# Designing a nanobody against Mediator subunit 31

Target, Mediator of RNA polymerase II transcription subunit 31 from Galdieria: MEHSPITEKERFELELELLESFANPMYIHYLAQSGLLDDPAFQRYLHYLQYWQRKPYVYYVEFPHALAFLKLLQVESFRQAMKRQEFALMVYQQQVCSEITCNGK

Starting nanobody: EVQLVESGGGTVQPGGSLRLSCEVSGTIDNILLAGWDRQAPGKQRELVATIYSNGSLEYADSVKGRFAISRDKDKNTVYLEMNNLKPEDTAVYYCDVVVFDPRTRTISLSWGQGTQVTVSS

This is the structural model for those sequences.
Amino acid sequence: MEHSPITEKERFELELELLESFANPMYIHYLAQSGLLDDPAFQRYLHYLQYWQRKPYVYYVEFPHALAFLKLLQVESFRQAMKRQEFALMVYQQQVCSEITCNGK
Amino acid sequence: EVQLVESGGGTVQPGGSLRLSCEVSGTIDNILLAGWDRQAPGKQRELVATIYSNGSLEYADSVKGRFAISRDKDKNTVYLEMNNLKPEDTAVYYCDVVVFDPRTRTISLSWGQGTQVTVSS
Repeated sequence: MEHSPITEKERFELELELLESFANPMYIHYLAQSGLLDDPAFQRYLHYLQYWQRKPYVYYVEFPHALAFLKLLQVESFRQAMKRQEFALMVYQQQVCSEITCNGK
Repeated sequence: EVQLVESGGGTVQPGGSLRLSCEVSGTIDNILLAGWDRQAPGKQRELVATIYSNGSLEYADSVKGRFAISRDKDKNTVYLEMNNLKPEDTAVYYCDVVVFDPRTRTISLSWGQGTQVTVSS
């Protein structure tokens, strides 16, 4: 099977797709439980992704929560807390409530 | 599945140079980063150099200016050129990659078995 190198456009789009997956706290919880958030190589990758916070890359991000969670992912206590399902669900519920008023929740 | 084979290690005098190679094979949709770690006897594994998918580079302070990481996308090979080697560079050097599969949204880490670098007079 021939495997052609991906184009710069394809690389850009794949990286953006991964970044925007971070807008889902339950995806971050999955990464935490799998041990990826503890891996130094992946932590360096998360730091590398911060360039999407700056112009012009920030203009391509459709889900701004992805960038907010990317900032939180730089913090060890957040990475550790996201291992716990109850904490990840609390983060998810807070995200939903901030966009829709939640009474008694 | 990704497989990594390191080569190019050996024994060299202080001030000498070596070039490490890491051949990456298997199903490779998107390599998010490739890099080199090292582990000296009795010490913890240490990150040495990283090349990201967009071509940007990062180095540990202890090797900055002496080591150069590069990637040949046509050969799926990652290189570490090590210059002005010092005894403290003695270690087993490991190649690693982080791969993303956008279809399943899975991320995987792979390491090679390592290549020995020894710097002695």

The site is largely helical. The target offers a hydrophobic and aromatic surface, including Leu14, Leu18, Leu36, Phe42, Tyr45 and Tyr48, alongside charged residues such as Arg11, Glu15, Glu17 and Arg44. Numbering runs sequentially along each chain, without an antibody scheme. All structures and outcomes here are computed predictions, untested by experiment.

## 1. Y52F/I107V

Problem: Binder Tyr52 in CDR2 lies against target Arg44, Tyr45 and Tyr48, hydrogen-bonding to the Arg44 backbone. Ile107 in CDR3 touches target Leu18, Leu36 and Phe42. Can Y52F/I107V be regarded as beneficial for binding?

Solution: No, it is predicted to be detrimental. Phe52 keeps its neighbours but loses the hydrogen bond. Val107 trades target Leu18 for Leu31 and gains a backbone hydrogen bond with Tyr30. Either change could be responsible, and the starting nanobody remains the parent sequence.

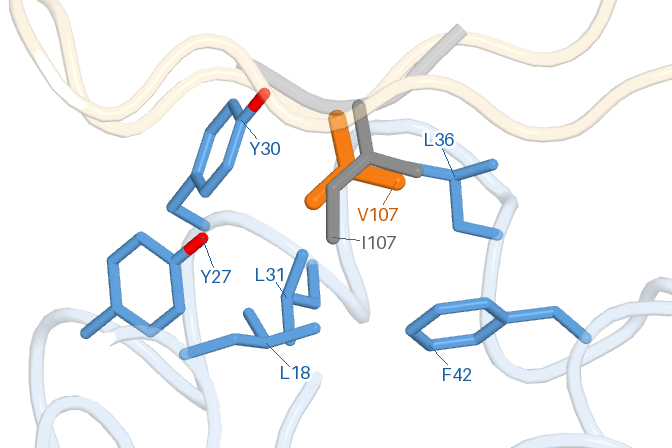
I107V near target Leu18, Leu31, Leu36 and Phe42, with the old side chain gray, the new one orange and target residues blue. These views use one predicted model apiece and draw its polar contacts as dashes; a bond that most other predictions lack is treated as absent in the text.

## 2. S53Y/I107Y/L109M

Problem: Binder Ser53 touches target Arg11 and hydrogen-bonds to Glu15. Binder Ile107 meets target Leu18, Leu36 and Phe42, and binder Leu109 meets target Asp39. Does S53Y/I107Y/L109M leave affinity intact?

Solution: No, predicted affinity drops sharply, and no reliable binding arrangement emerges. The tyrosines may be too bulky, but there are no contacts to confirm this.

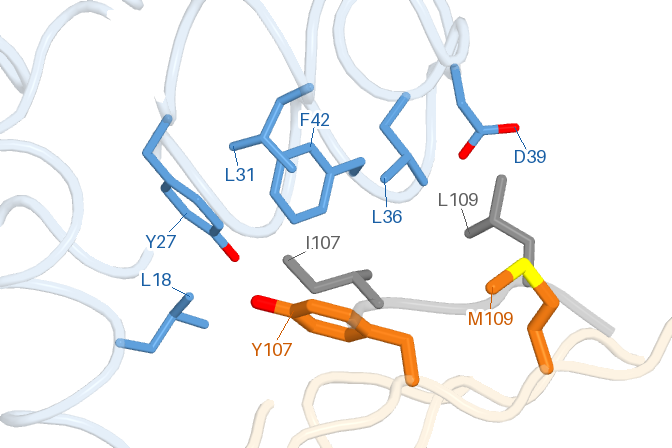
I107Y/L109M overlaid on the parent's pose, near target Leu18, Leu36, Asp39 and Phe42.

## 3. N30F/L33D/F100W

Problem: In CDR1, Asn30 touches target Leu14, and Leu33 touches target Ala41 and Tyr45. Phe100 in CDR3 rests on target Leu18. Suppose N30F/L33D/F100W is introduced: what happens to binding?

Solution: It is predicted to weaken greatly, and the nanobody cannot be placed with confidence. Burying aspartate's charge against Ala41 and Tyr45 is one plausible cost, though the larger rings may contribute.

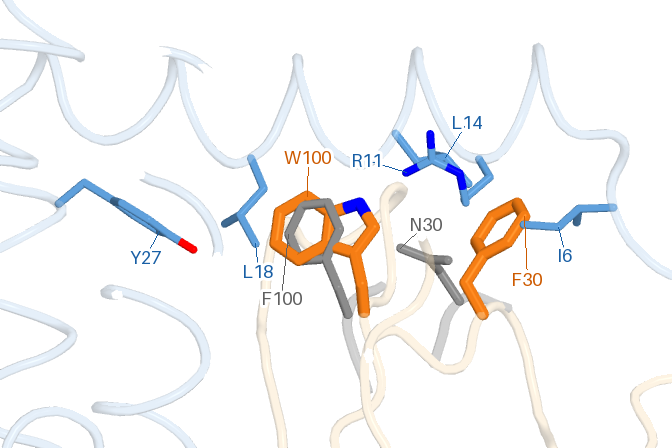
F100W and N30F overlaid on the parent's pose, near target Leu14 and Leu18.

## 4. Y52F/E58D

Problem: Binder Tyr52 contacts target Arg44, Tyr45 and Tyr48, while binder Glu58 only grazes target Arg44 and His47. Is Y52F/E58D expected to increase affinity?

Solution: No; a large decrease is expected. The modelled complex is too uncertain to explain why two conservative changes cost so much.

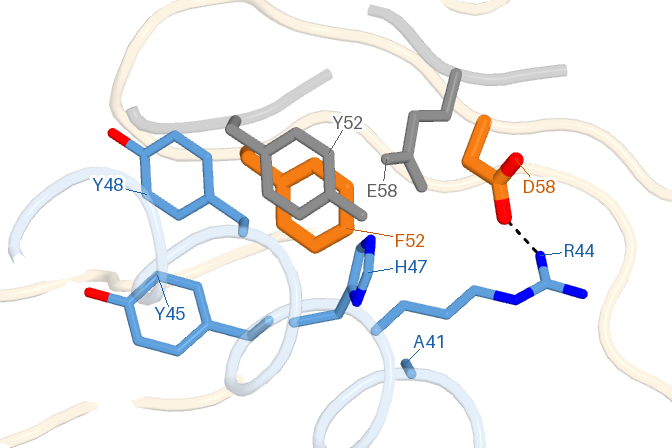
Y52F/E58D beside target Arg44, Tyr45, His47 and Tyr48.

## 5. Y52I/R105W/I107Y

Problem: Binder Arg105 makes a salt bridge with target Glu17, a hydrogen bond with Ser21 and a backbone hydrogen bond with Tyr27. Binder Tyr52 and Ile107 cover the patches around target Tyr45 and Leu36, respectively. Is the effect of Y52I/R105W/I107Y on affinity positive, negative or null?

Solution: Negative, by prediction. The nanobody moves to another surface, with Ile52 near target Phe78, Trp105 near target Val96 and Tyr107 near target Phe69. Altering three anchors together probably destroys the original fit.

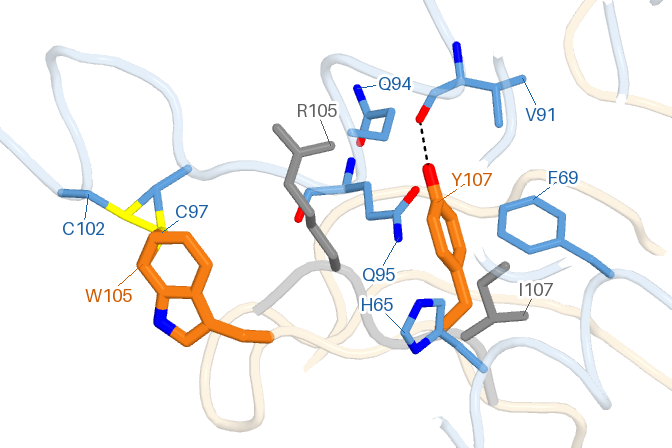
I107Y and R105W, with the old binder overlaid on the new pose, near target Phe69, Gln94, Gln95 and Cys97.

## 6. N30G/I107V

Problem: Binder Asn30 touches target Leu14, and binder Ile107 touches target Leu18, Leu36 and Phe42. Would N30G/I107V help or hurt the interaction?

Solution: Hurt, in the model. Gly30 scarcely reaches Leu14. Val107 gains target Leu31 and a backbone hydrogen bond with Tyr30, but loses Leu18 and Phe42. Together with design 1, this casts suspicion on the shorter valine without isolating it.

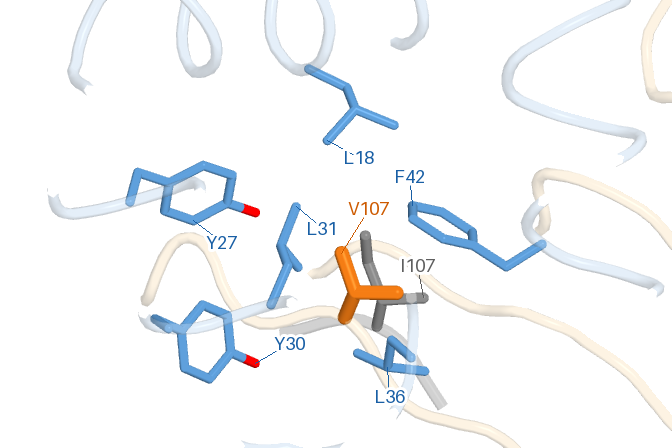
I107V near target Leu18, Tyr30, Leu31, Leu36 and Phe42.

## 7. S56R/F100W

Problem: Binder Ser56 brushes target Tyr48, and binder Phe100 rests on target Leu18. Can S56R/F100W be regarded as beneficial?

Solution: No, it is predicted to be strongly detrimental. Arg56 stays peripheral, Trp100 spreads over target Leu14, Glu17 and Leu18, and target Arg44 gains salt bridges. However, binder Asn30 and Leu47 lose target Leu14 and Pro40, respectively. The contacts do not clearly explain so large a penalty.

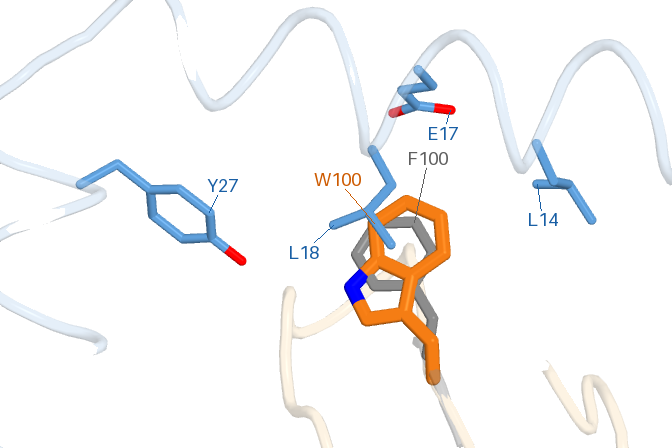
F100W beside target Leu14, Glu17, Leu18 and Tyr27.

## 8. N30D/S56V/V98N

Problem: Binder Asn30 touches target Leu14, while binder Ser56 and Val98 just reach target Tyr48 and Phe42, respectively. Does N30D/S56V/V98N leave affinity intact?

Solution: No, computed affinity drops. The pose shifts: Asp30 pairs with target Arg11, Asn98 hydrogen-bonds to the target's Ala41 backbone, and Val56 has no lasting partner. Binder Leu32 and Leu33 lose target Leu18 and Ala41, respectively, so the new polar bonds may not repay the lost hydrophobic contact.

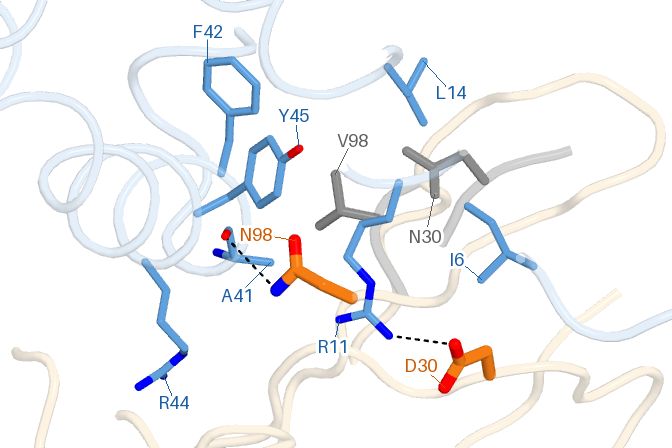
V98N and N30D near target Arg11, Leu14, Ala41 and Tyr45.

## 9. S53I/R105K

Problem: Binder Ser53 touches target Arg11 and hydrogen-bonds to Glu15. Binder Arg105 bonds with target Glu17, Ser21 and Tyr27. Suppose S53I/R105K is introduced: what happens to binding?

Solution: It is predicted to improve, and this design becomes the parent sequence. Ile53 gives up the hydrogen bond but lies against target Ile6, Arg11 and Glu15. Lys105 loses the salt bridge here, keeps both hydrogen bonds and leans on Tyr27. Added nonpolar contact from either change may explain the gain.

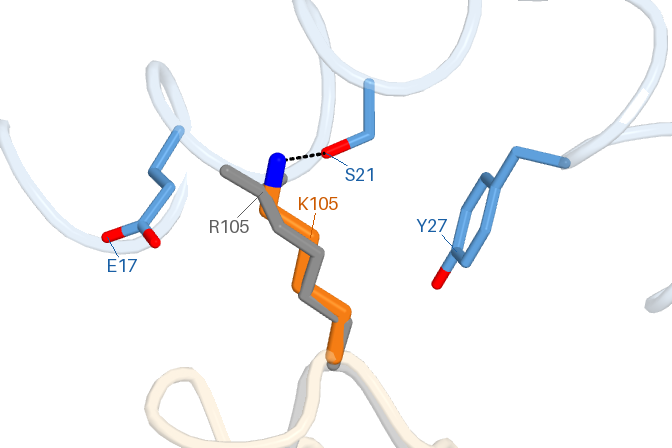
R105K beside target Glu17, Ser21 and Tyr27.

## 10. I53S/N54D/F100Y

Problem: Binder Ile53 touches target Ile6, Arg11 and Glu15. Its neighbour Asn54 touches Arg11 and hydrogen-bonds to target Tyr48, while binder Phe100 covers target Leu14 and Leu18. Is I53S/N54D/F100Y expected to increase affinity?

Solution: No; a steep decrease is expected, with no dependable pose. All three changes add polarity, which may make this face costlier to bury.

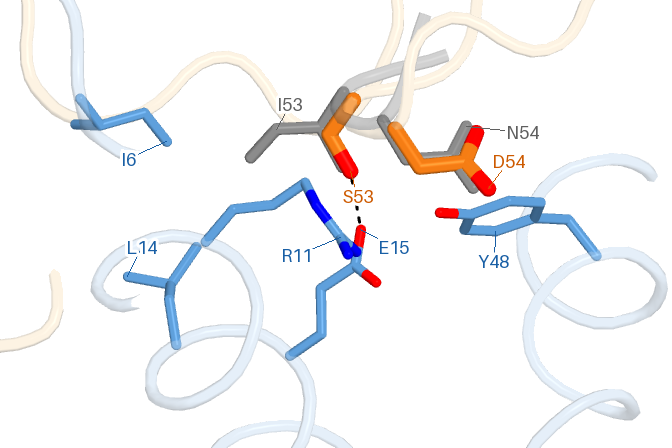
I53S/N54D near target Ile6, Arg11, Glu15 and Tyr48.

## 11. Y52F/E58D/I107V

Problem: Binder Tyr52 contacts target Arg44, Tyr45 and Tyr48, binder Glu58 grazes Arg44, and binder Ile107 meets target Leu36 and Phe42. Is the effect of Y52F/E58D/I107V positive, negative or null?

Solution: Strongly negative, by prediction. Asp58 forms a salt bridge with Arg44, but Phe52 loses Tyr48, and Val107 exchanges Phe42 for target Leu31 and a backbone bond with Tyr30. The lost aromatic contacts may outweigh these gains.

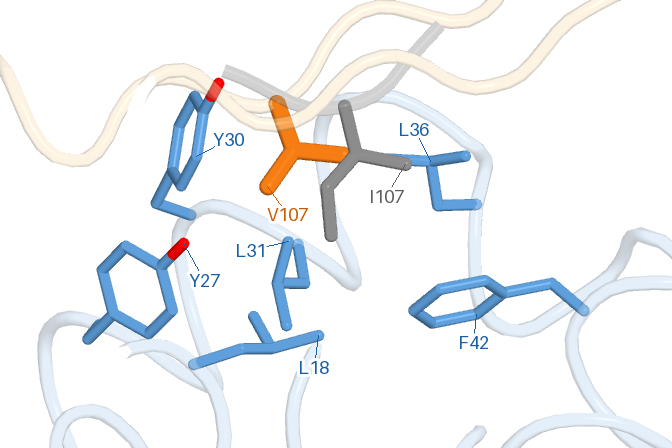
I107V near target Tyr30, Leu31, Leu36 and Phe42.

## 12. Y52F/I107V

Problem: The parent sequence now carries Ile53 and Lys105. Its Tyr52 touches target Arg44, Tyr45 and Tyr48, and its Ile107 touches target Leu36 and Phe42. Would Y52F/I107V help or hurt here?

Solution: Hurt considerably, the model predicts. Both positions keep their partners and Val107 adds target Leu31, while binder Thr50 loses a hydrogen bond to Arg44. These small differences leave the size of the drop unexplained.

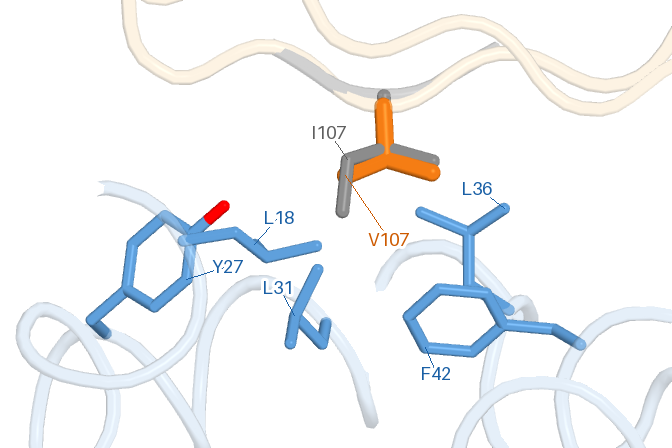
I107V beside target Leu31, Leu36 and Phe42.

## 13. L33F/E58D/V98L

Problem: Binder Leu33 touches target Ala41 and Tyr45, binder Glu58 grazes target Arg44, and binder Val98 meets target Phe42. Can L33F/E58D/V98L be regarded as beneficial?

Solution: Yes, it is predicted to be highly beneficial, and this design becomes the parent sequence. Phe33 keeps Ala41 and Tyr45, Asp58 forms a salt bridge with Arg44, and Leu98 spans target Leu36, Phe42 and Tyr45. The larger side chains probably fill the hydrophobic patch better. No change earns sole credit, and E58D also appears in the unfavourable designs 4 and 11.

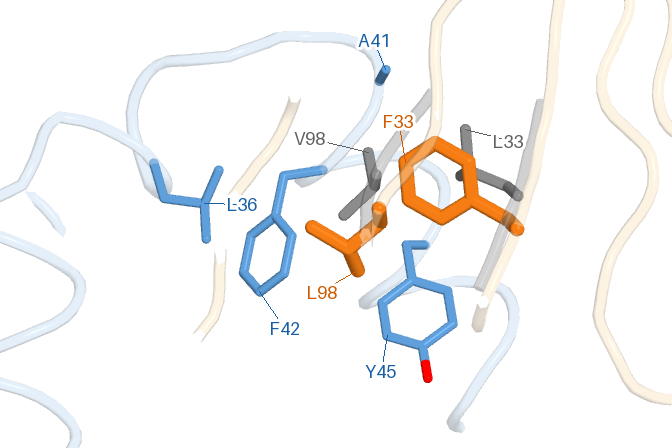
L33F and V98L near target Leu36, Ala41, Phe42 and Tyr45.

## 14. D29V/Y52S

Problem: Binder Asp29 brushes target Ile6, and binder Tyr52 lies against target Tyr45 and Tyr48. Does D29V/Y52S leave affinity intact?

Solution: No, predicted affinity falls steeply. Val29 remains marginal, while Ser52 hydrogen-bonds to Tyr48 but loses Tyr45. Removal of the aromatic ring is the likelier cause.

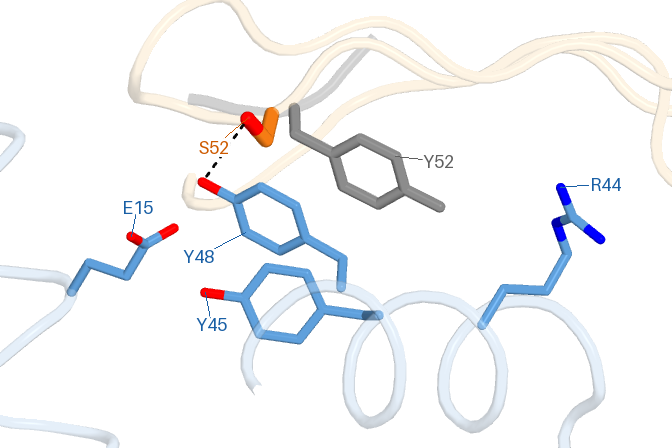
Y52S beside target Arg44, Tyr45 and Tyr48.

## 15. L98F/L109W

Problem: Binder Leu98 contacts target Leu36, Phe42 and Tyr45, and binder Leu109 contacts target Leu36 and Asp39. Suppose L98F/L109W is introduced: what happens to binding?

Solution: It is expected to weaken. Phe98 trades Tyr45 for target Ala41, Trp109 finds no new partner, and binder Ile107 no longer rests against target Tyr30. The extra bulk may disturb an already filled patch.

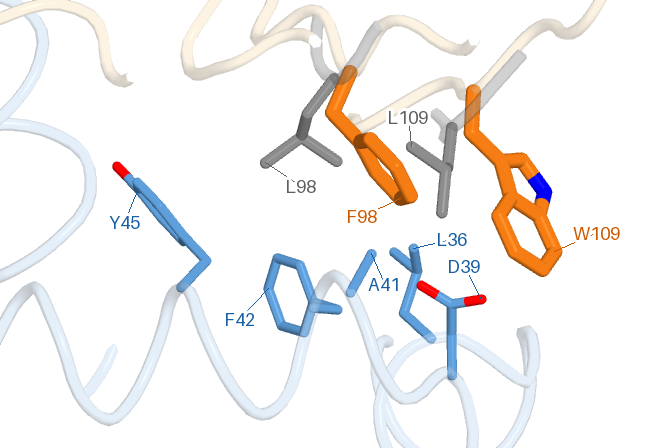
L98F/L109W near target Leu36, Asp39, Phe42 and Tyr45.

## 16. N30G/Y52F/V99R

Problem: Binder Asn30 touches target Leu14, binder Tyr52 touches target Tyr45 and Tyr48, and binder Val99 has no consistent partner. Is N30G/Y52F/V99R expected to increase affinity?

Solution: No; essentially no change is expected, and the parent sequence stays. Gly30 only skims Leu14, Arg99 finds no steady partner, and Phe52 meets target Arg44, Tyr45 and Tyr48. The hydroxyl at position 52 seems dispensable in this background, although opposing effects could cancel.

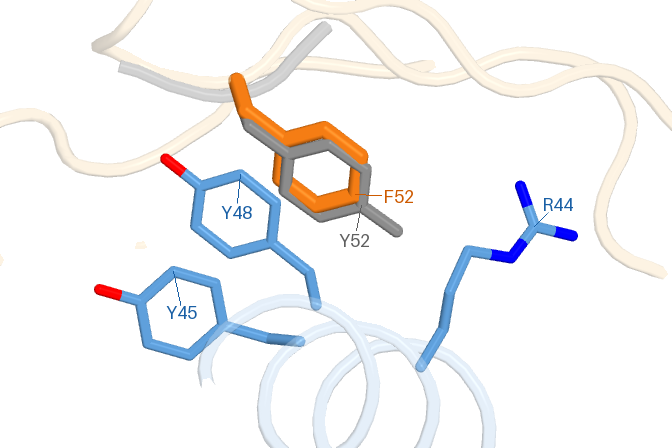
Y52F beside target Arg44, Tyr45 and Tyr48.

## What does this target want from a binder?

The best design carries L33F/S53I/E58D/V98L/R105K, from designs 9 and 13. It is predicted to bind far better than the starting nanobody, with a confidently modelled interface.

Final sequence: EVQLVESGGGTVQPGGSLRLSCEVSGTIDNILFAGWDRQAPGKQRELVATIYINGSLDYADSVKGRFAISRDKDKNTVYLEMNNLKPEDTAVYYCDVLVFDPRTKTISLSWGQGTQVTVSS

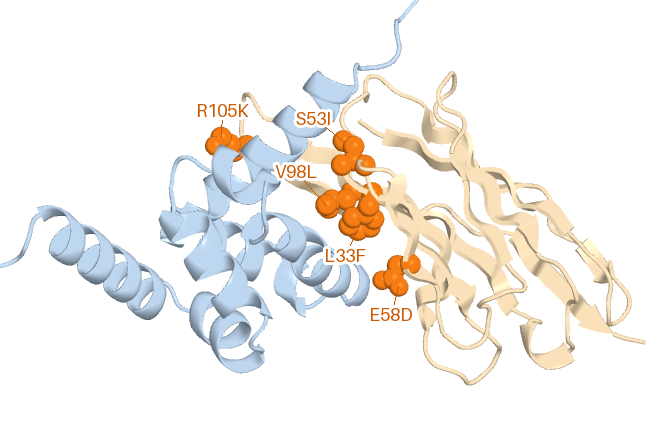
The whole final complex, with the target pale blue, the binder pale orange and side chains that differ from the start as orange spheres.

The predictions favour a closely fitted hydrophobic centre. Binder Phe33 and Leu98 together cover target Leu36, Ala41, Phe42 and Tyr45, supported by binder Ile107 and Leu109. Binder Leu32 and Phe100 cover target Leu14 and Leu18. In CDR2, an aromatic ring at 52 suits target Tyr45 and Tyr48, and isoleucine at 53 lies along target Arg11 and Glu15.

Around that centre, the favoured design matches polar partners: binder Asp58 with target Arg44, binder Asn54 with target Tyr48, and binder Lys105 with target Ser21, Tyr27 and, in the final model, Glu17.

The predictions disfavour designs with valine or tyrosine at 107, no ring at 52, added polarity at 33 or 98, or larger rings at 98, 100 and 109. Phenylalanine at 52 is tolerated in only one combination. Because every change comes with others, these preferences are inferences, and extra contacts alone do not ensure better predicted binding.